Mutating a nanobody against a DUF4160 domain-containing protein

The target, a DUF4160 domain-containing protein from Bacteroidota: MPTILIINGYRFYFYSADKNEPAHVHVEKGNGDAKIWLEPIIKPKYFNNYKAKEKKEIVEIVSKNYQLLIDKWYEFFRK

The starting nanobody: QVQLQESGGGLVQAGGSLRLSCAASGNIDLLLQMGWYRQAPGKEREFVAAINTGGGTVYADSVKGRFTISRDNAKNTVYLQMNSLKPEDTAVYYCASAAGLYWGQGTQVTVSS

Predicted complex (target, then binder):
Amino acid sequence: MPTILIINGYRFYFYSADKNEPAHVHVEKGNGDAKIWLEPIIKPKYFNNYKAKEKKEIVEIVSKNYQLLIDKWYEFFRK
Amino acid sequence: QVQLQESGGGLVQAGGSLRLSCAASGNIDLLLQMGWYRQAPGKEREFVAAINTGGGTVYADSVKGRFTISRDNAKNTVYLQMNSLKPEDTAVYYCASAAGLYWGQGTQVTVSS
Repeated sequence: MPTILIINGYRFYFYSADKNEPAHVHVEKGNGDAKIWLEPIIKPKYFNNYKAKEKKEIVEIVSKNYQLLIDKWYEFFRK
Repeated sequence: QVQLQESGGGLVQAGGSLRLSCAASGNIDLLLQMGWYRQAPGKEREFVAAINTGGGTVYADSVKGRFTISRDNAKNTVYLQMNSLKPEDTAVYYCASAAGLYWGQGTQVTVSS
């Protein structure tokens, strides 16, 4: 489960139990966690234990770092 | 922060066409993925189409084959060409960025039968 980014205490990492899942990133900070789809568009799948401000921060970080996250996903999960 | 300004909405008969435009400005990192959402009266906002800076596109099933999203990166402008319009396409159309985190004030599209 490689860590791709740490920003504002949020750890962004890859984990996939299914080889065929669309590109996505997992997020962790404190007791909170999230899964954000990267393809076909950025779309939160879930947020657990985050407040509205934290959800906004997470989406902004993913949007600003989209190309890095996508490039690293395909690098890591080479098919 | 971003600013998004939609234009091109209006009244059109079923089977007709309209082209929406969205002029965007602000933090470029928040404009890498842009798209369109729509909201009909009494319904939740729904996804219509999105485009990234590399030209990759995605469409909702209800509009595939009829709507085309495009962008002009030099002008920071995104377009939605809507063909074969149906009364069901009647809604306020919102330009959006950053997965719907930022959106404009919307433009009304009304399709009469």

The site considered here comprises the target's loop residues Pro40, Ile41 and Ile42, strand residue Lys43, and helical residues Lys56, Val59, Glu60, Ser63, Lys64 and Tyr66. Numbering runs sequentially along each chain and follows no antibody scheme. All structures and binding outcomes here are computed, and none is measured. Each step mutates the current lead, meaning the best design so far, and is compared with it.

1. Asn52Val, in CDR2, increases predicted affinity. The starting nanobody cannot be placed reliably on the target, whereas the mutant settles with Val52 just grazing target Pro40 and Ile41. A nonpolar side chain plausibly suits this hydrophobic loop better than an amide does. The mutant becomes the current lead.

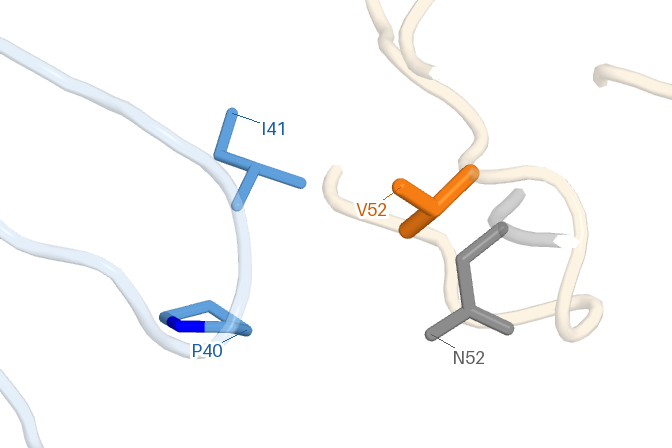
Asn52Val near target Pro40 and Ile41, with the old side chain in gray, the new one in orange and target residues in blue. Each close-up shows one of several predicted models, with close polar atoms joined by dashes; the description keeps to bonds found in a majority of the models.

2. Asn27Val, in CDR1, leaves computed binding about the same. Asn27 only brushes target Lys64, and valine makes no lasting contact. Binder Leu30 also loses its packing on target Glu60, with no evident net cost. The current lead keeps Asn27.

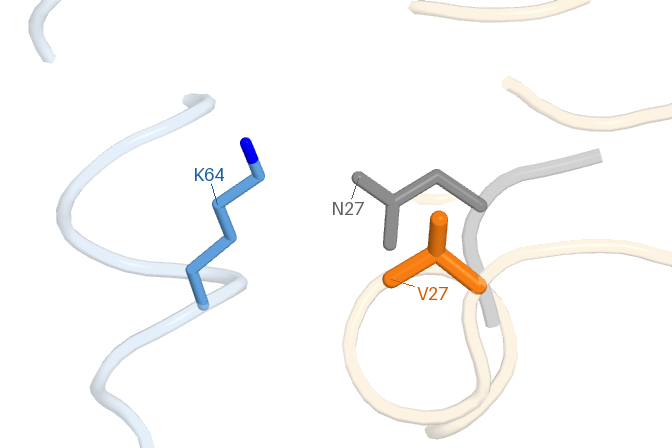
Asn27Val, shown with target Lys64.

3. Leu32Val/Thr57Ala, in CDR1 and CDR2 respectively, brings a predicted gain. Leu32 merely skims target Ser63 and Tyr66, while the shorter valine rests against both, suggesting a better fit to the helix. Position 57 has no stable target contact before or after, but its contribution cannot be separated out. Both mutations are carried forward.

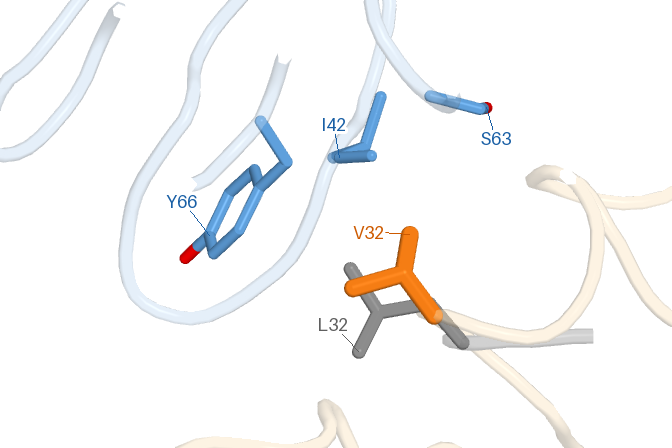
Leu32Val with target Ile42, Ser63 and Tyr66.

4. With Val52Pro/Leu101Arg, in CDR2 and CDR3, predicted affinity decreases sharply. In the current lead, Val52 lies against target Ile41, and Leu101 against target Lys56, Val59 and Glu60. The mutant docks differently: Pro52 meets target Pro22, while Arg101 forms a salt bridge with target Asp71 and leans on Tyr74. These new contacts apparently do not make up for the old arrangement, and the pair is dropped.

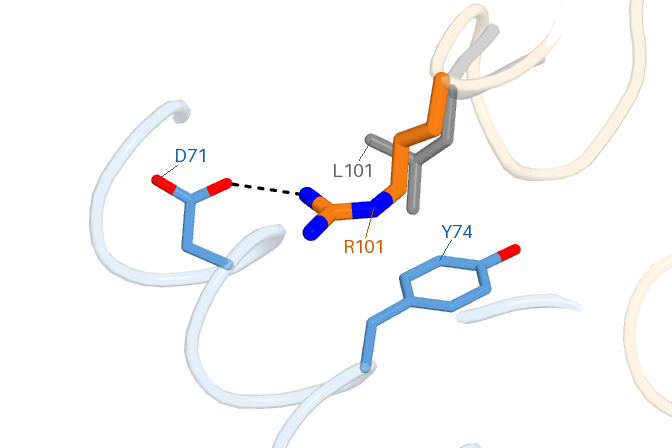
Leu101Arg with target Asp71 and Tyr74, the old binder laid onto the new pose.

5. Gly56Leu/Tyr102Trp, in CDR2 and CDR3, gives a predicted loss. Gly56 lightly touches target Pro40 and Ile41, and leucine grazes only Pro40. Tyr102 hydrogen-bonds to target Glu60, whereas tryptophan packs against target Lys56 instead. Losing that bond is a plausible cost, though the leucine may also matter. Neither mutation is kept.

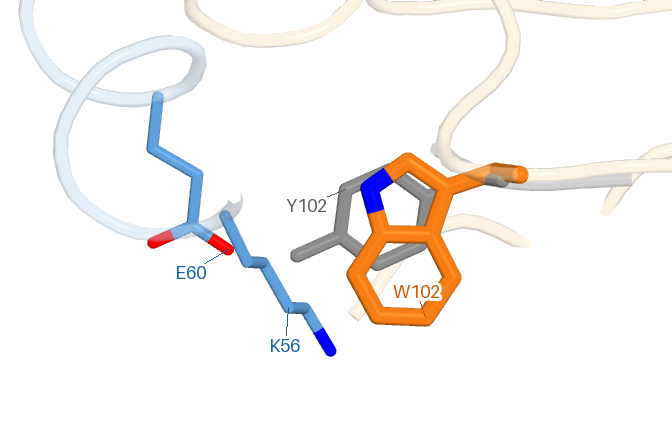
Tyr102Trp with target Lys56 and Glu60.

6. Val52Glu/Ala98Ser, in CDR2 and CDR3, sends computed binding far down. Beforehand, Val52 packs against target Ile41, and Ala98 just reaches target Val59 and Ser63. Afterward, the nanobody has no reliable placement. A charge beside hydrophobic Ile41 is a likely problem, but the serine is not tested alone. The current lead stands.

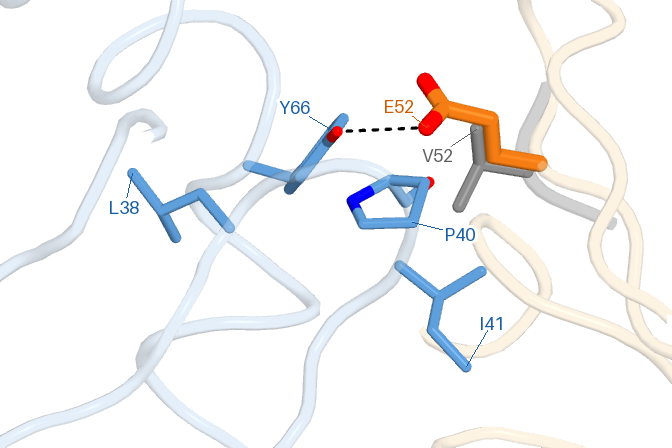
Val52Glu with target Leu38, Pro40, Ile41 and Tyr66.

7. Asp29Asn/Tyr102Gln, in CDR1 and CDR3, decreases predicted affinity. Asn29 retains the aspartate's packing on target Lys64 and adds a backbone hydrogen bond to target Ser63. The shorter Gln102, however, gives up the tyrosine's bond to target Glu60 and finds no steady partner. As in step 5, this suggests that the bond matters, without isolating it. Both mutations are discarded.

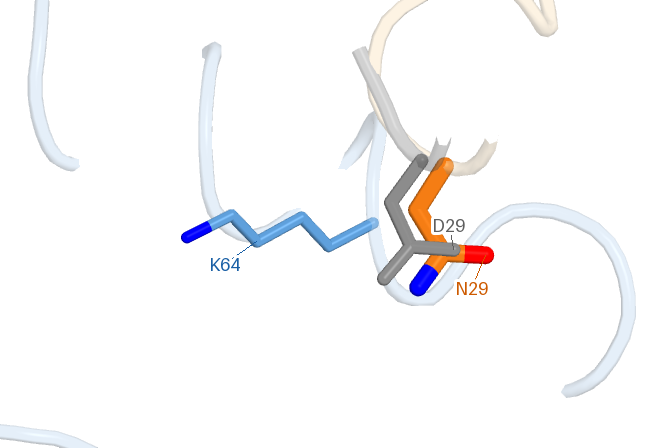
Asp29Asn beside target Lys64.

8. With Asp29Leu, in CDR1, computed binding goes up. Both residues pack against target Lys64, and binder Val52 now also meets target Tyr66. An acid might seem the natural partner for lysine, but Asp29 shows no salt bridge to it. Leucine may be a better match for the hydrocarbon stretch of the lysine side chain. Leu29 joins the current lead.

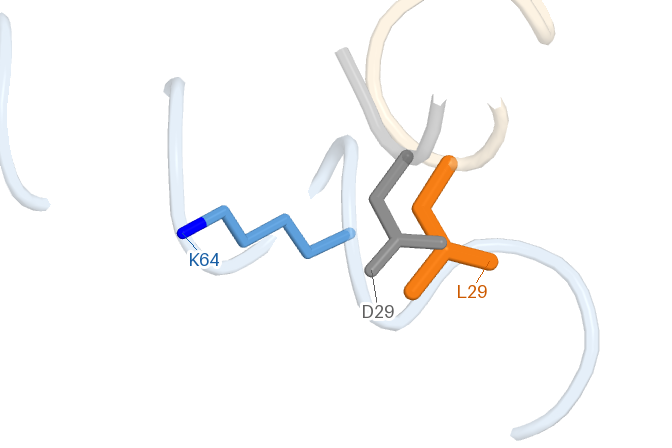
Asp29Leu beside target Lys64.

9. Leu30Phe/Leu101Arg, in CDR1 and CDR3, produces a large predicted loss. The leucines lie along the target's helix, Leu30 on Glu60 and Lys64, and Leu101 on Lys56, Val59 and Glu60. The mutant has no dependable docking position. Added bulk, or a positive charge near target Lys56, could be responsible. Arg101 also appears in step 4, but never alone. The leucines stay.

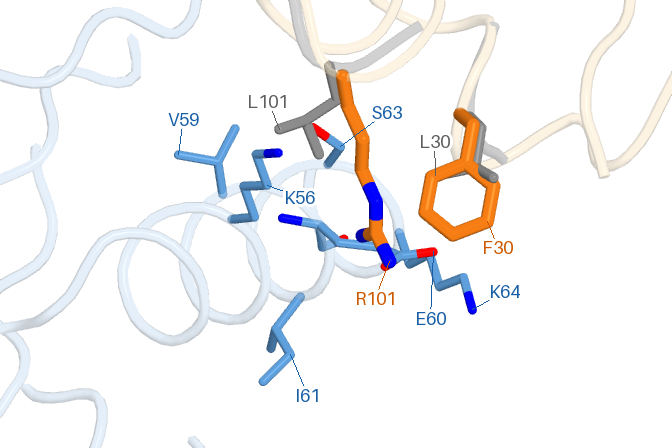
Leu101Arg and Leu30Phe laid onto the earlier design's pose, with target Lys56, Val59, Glu60 and Lys64 among the residues drawn.

10. Val58Ile, in CDR2, lowers predicted affinity. Valine packs against both Pro40 and Ile41 of the target, while isoleucine keeps only Ile41. The extra carbon, on a side chain that still branches next to the backbone, may force a less suitable orientation. The mutation is not retained.

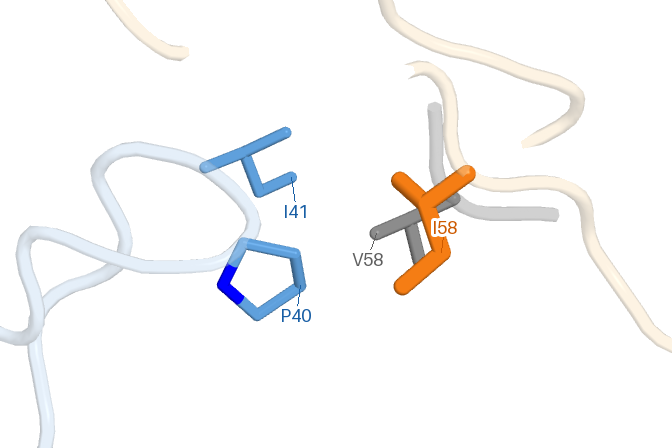
Val58Ile with target Pro40 and Ile41.

11. Val58Leu, at the same position, yields a predicted gain. Like valine, leucine contacts target Pro40 and Ile41, so the contacts alone do not explain the improvement. Leucine and isoleucine are the same size, and their opposite outcomes suggest that the position of the branch matters here. Leu58 enters the current lead.

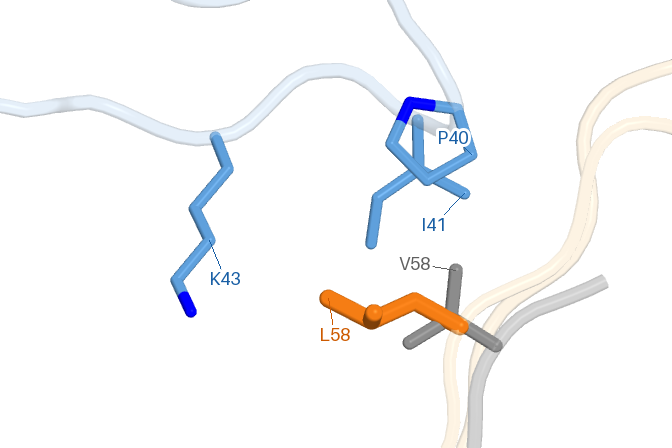
Val58Leu with target Pro40, Ile41 and Lys43.

12. After Gly56Ala/Leu58Asp, both in CDR2, predicted affinity increases. Ala56 rests on target Pro40, where glycine only brushes Pro40 and Ile41. Asp58 preserves the leucine's packing on those residues and adds a salt bridge to target Lys43. The added methyl group, the charge pair at the edge of the hydrophobic loop, or both could account for the gain. Both mutations are kept.

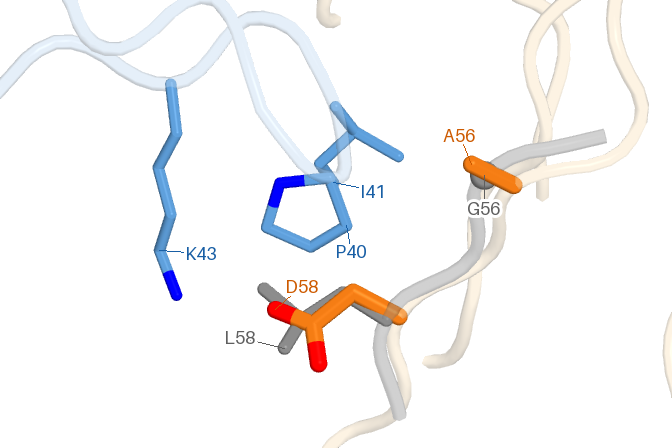
Leu58Asp and Gly56Ala with target Pro40, Ile41 and Lys43.

13. Leu29Ser/Gln33Phe, both in CDR1, causes a steep predicted loss. In the current lead, Leu29 lies on target Lys64, while Gln33 packs against target Ile41 and Ile42 and hydrogen-bonds to the Ile42 backbone. The mutant cannot be placed with confidence. Phenylalanine cannot supply that bond and serine offers little nonpolar surface, so either could contribute. Neither is adopted.

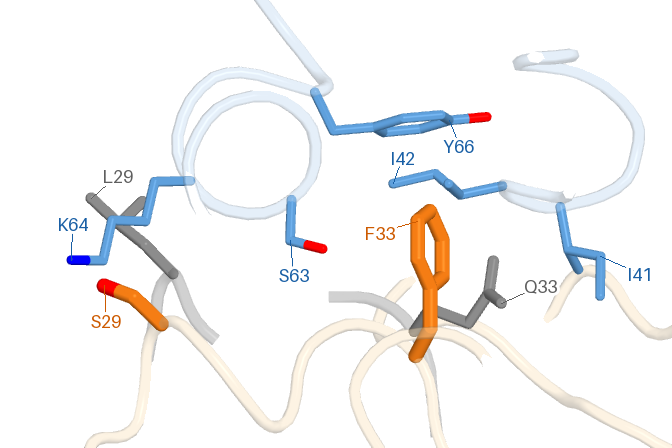
Gln33Phe and Leu29Ser with target Ile41, Ile42, Ser63, Lys64 and Tyr66.

14. With Ala98Leu, in CDR3, computed binding goes down. Alanine scarcely reaches target Val59 and Ser63, whereas leucine packs against both and against Ile42. Binder Leu29 also gains a backbone hydrogen bond to target Ser63. However, binder Asp58 loses its salt bridge to target Lys43, and binder Ala99 comes off target Ile42. The bulk seems to improve local packing at the expense of contacts elsewhere, and Ala98 stays.

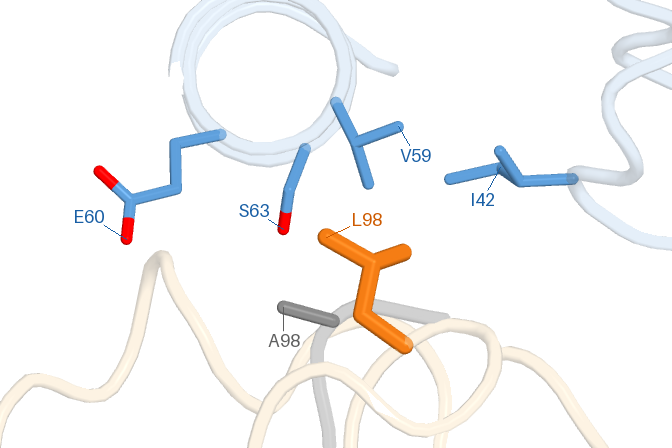
Ala98Leu with target Ile42, Val59, Glu60 and Ser63.

15. Asp58Trp, in CDR2, decreases predicted affinity. Tryptophan still covers target Pro40 and Ile41 but cannot form the salt bridge with Lys43. This single mutation supports a role for the charge pair, although the large ring may also fit poorly. The current lead retains Asp58.

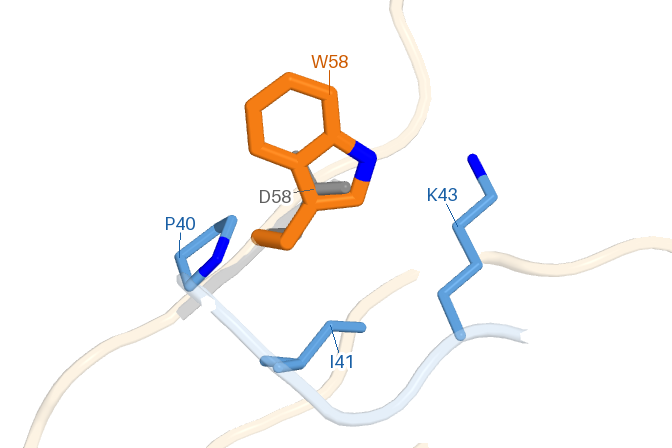
Asp58Trp with target Pro40, Ile41 and Lys43.

16. Leu30Asn, in CDR1, results in a predicted loss. Leucine's packing on target Glu60 and Lys64 dwindles to glancing contact, although binder Val52 picks up target Tyr66. These charged target residues seem to offer their carbon stems as a surface, which a polar amide covers less well. The mutation is set aside.

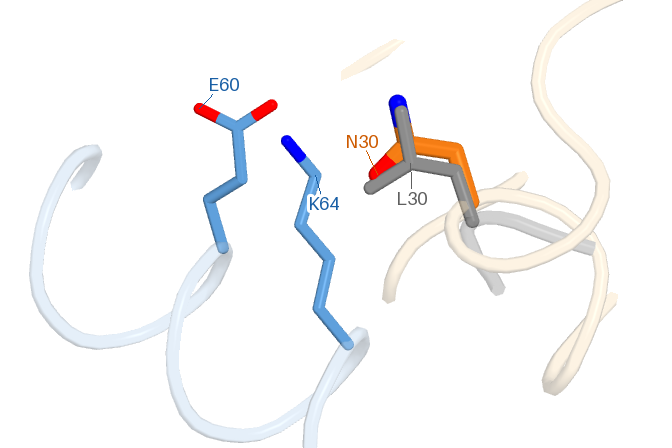
Leu30Asn with target Glu60 and Lys64.

17. Leu30His, at the same position, takes computed binding down. Histidine packs against target Glu60 and Lys64 just as leucine does, so no lost contact explains the result. Together with step 16, it suggests a preference for an aliphatic side chain over a polar one. Leu30 remains.

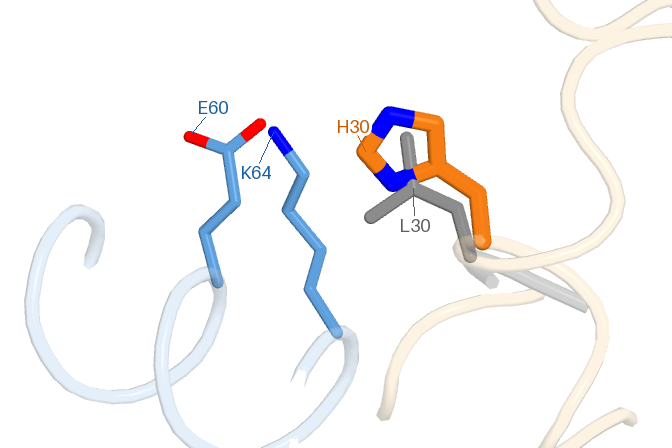
Leu30His with target Glu60 and Lys64.

18. Leu29Ile/Leu101Phe, in CDR1 and CDR3, greatly decreases predicted affinity. Position 29 stays on target Lys64, while Phe101 keeps target Lys56 and Val59 but trades Glu60 for Lys55. Elsewhere in the binder, Val52 gains packing on target Tyr66 and Tyr102 on target Lys56, and Ala99 loses target Ile42. The ring may displace CDR3, but the isoleucine's share is unknown. The pair is rejected.

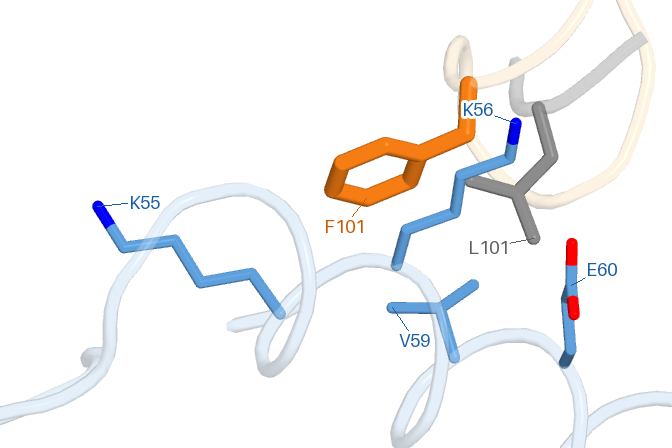
Leu101Phe with target Lys55, Lys56, Val59 and Glu60.

The best design overall is the lead from step 12, which differs from the start by Asp29Leu/Leu32Val/Asn52Val/Gly56Ala/Thr57Ala/Val58Asp. Its predicted binding is far better than the starting nanobody's, and its interface is modelled with confidence.

The final sequence: QVQLQESGGGLVQAGGSLRLSCAASGNILLLVQMGWYRQAPGKEREFVAAIVTGGAADYADSVKGRFTISRDNAKNTVYLQMNSLKPEDTAVYYCASAAGLYWGQGTQVTVSS

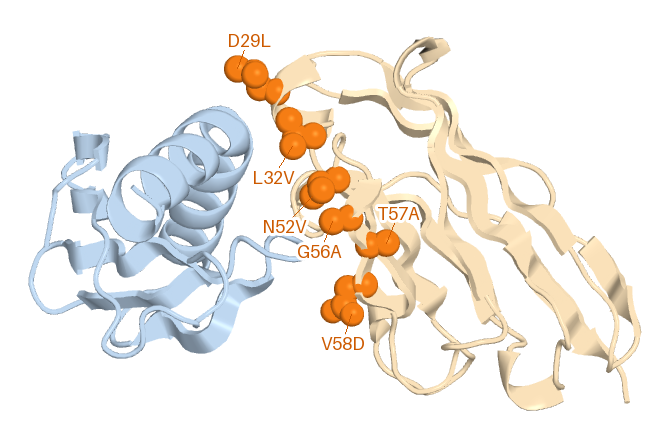
The whole final complex, with the target in pale blue, the binder in pale orange and side chains that differ from the start as orange spheres.

On the target's Pro40 to Ile42 loop, the predictions favor mostly compact, nonpolar partners. Binder Ala50 and Val52, together with framework Phe47, meet target Ile41, while binder Ala56 covers Pro40 and binder Ala99 covers Ile42. The polar residues here have specific partners: binder Gln33 hydrogen-bonds to the target's Ile42 backbone, and binder Asp58 pairs with target Lys43 while also packing on the loop.

Along the helical surface, the predictions favor aliphatic side chains even against charged residues. Binder Leu29, Leu30 and Leu101 together cover target Lys56, Val59, Glu60 and Lys64, and binder Val32 sits on target Tyr66. Binder Tyr102 adds a hydrogen bond to target Glu60. Single mutations support the choices at binder positions 29, 30, 52 and 58, while those at 32, 33, 56, 101 and 102 rest on paired changes.

The predictions disfavor polar replacements for binder Leu30, isoleucine or tryptophan at 58, and leucine's bulk at 98. Less certainly, they disfavor glutamate or proline at 52, arginine or phenylalanine at 101, and giving up the hydrogen bonds at 33 and 102. They favor designs that hold loop and helix together over those that add a local contact while disturbing the rest.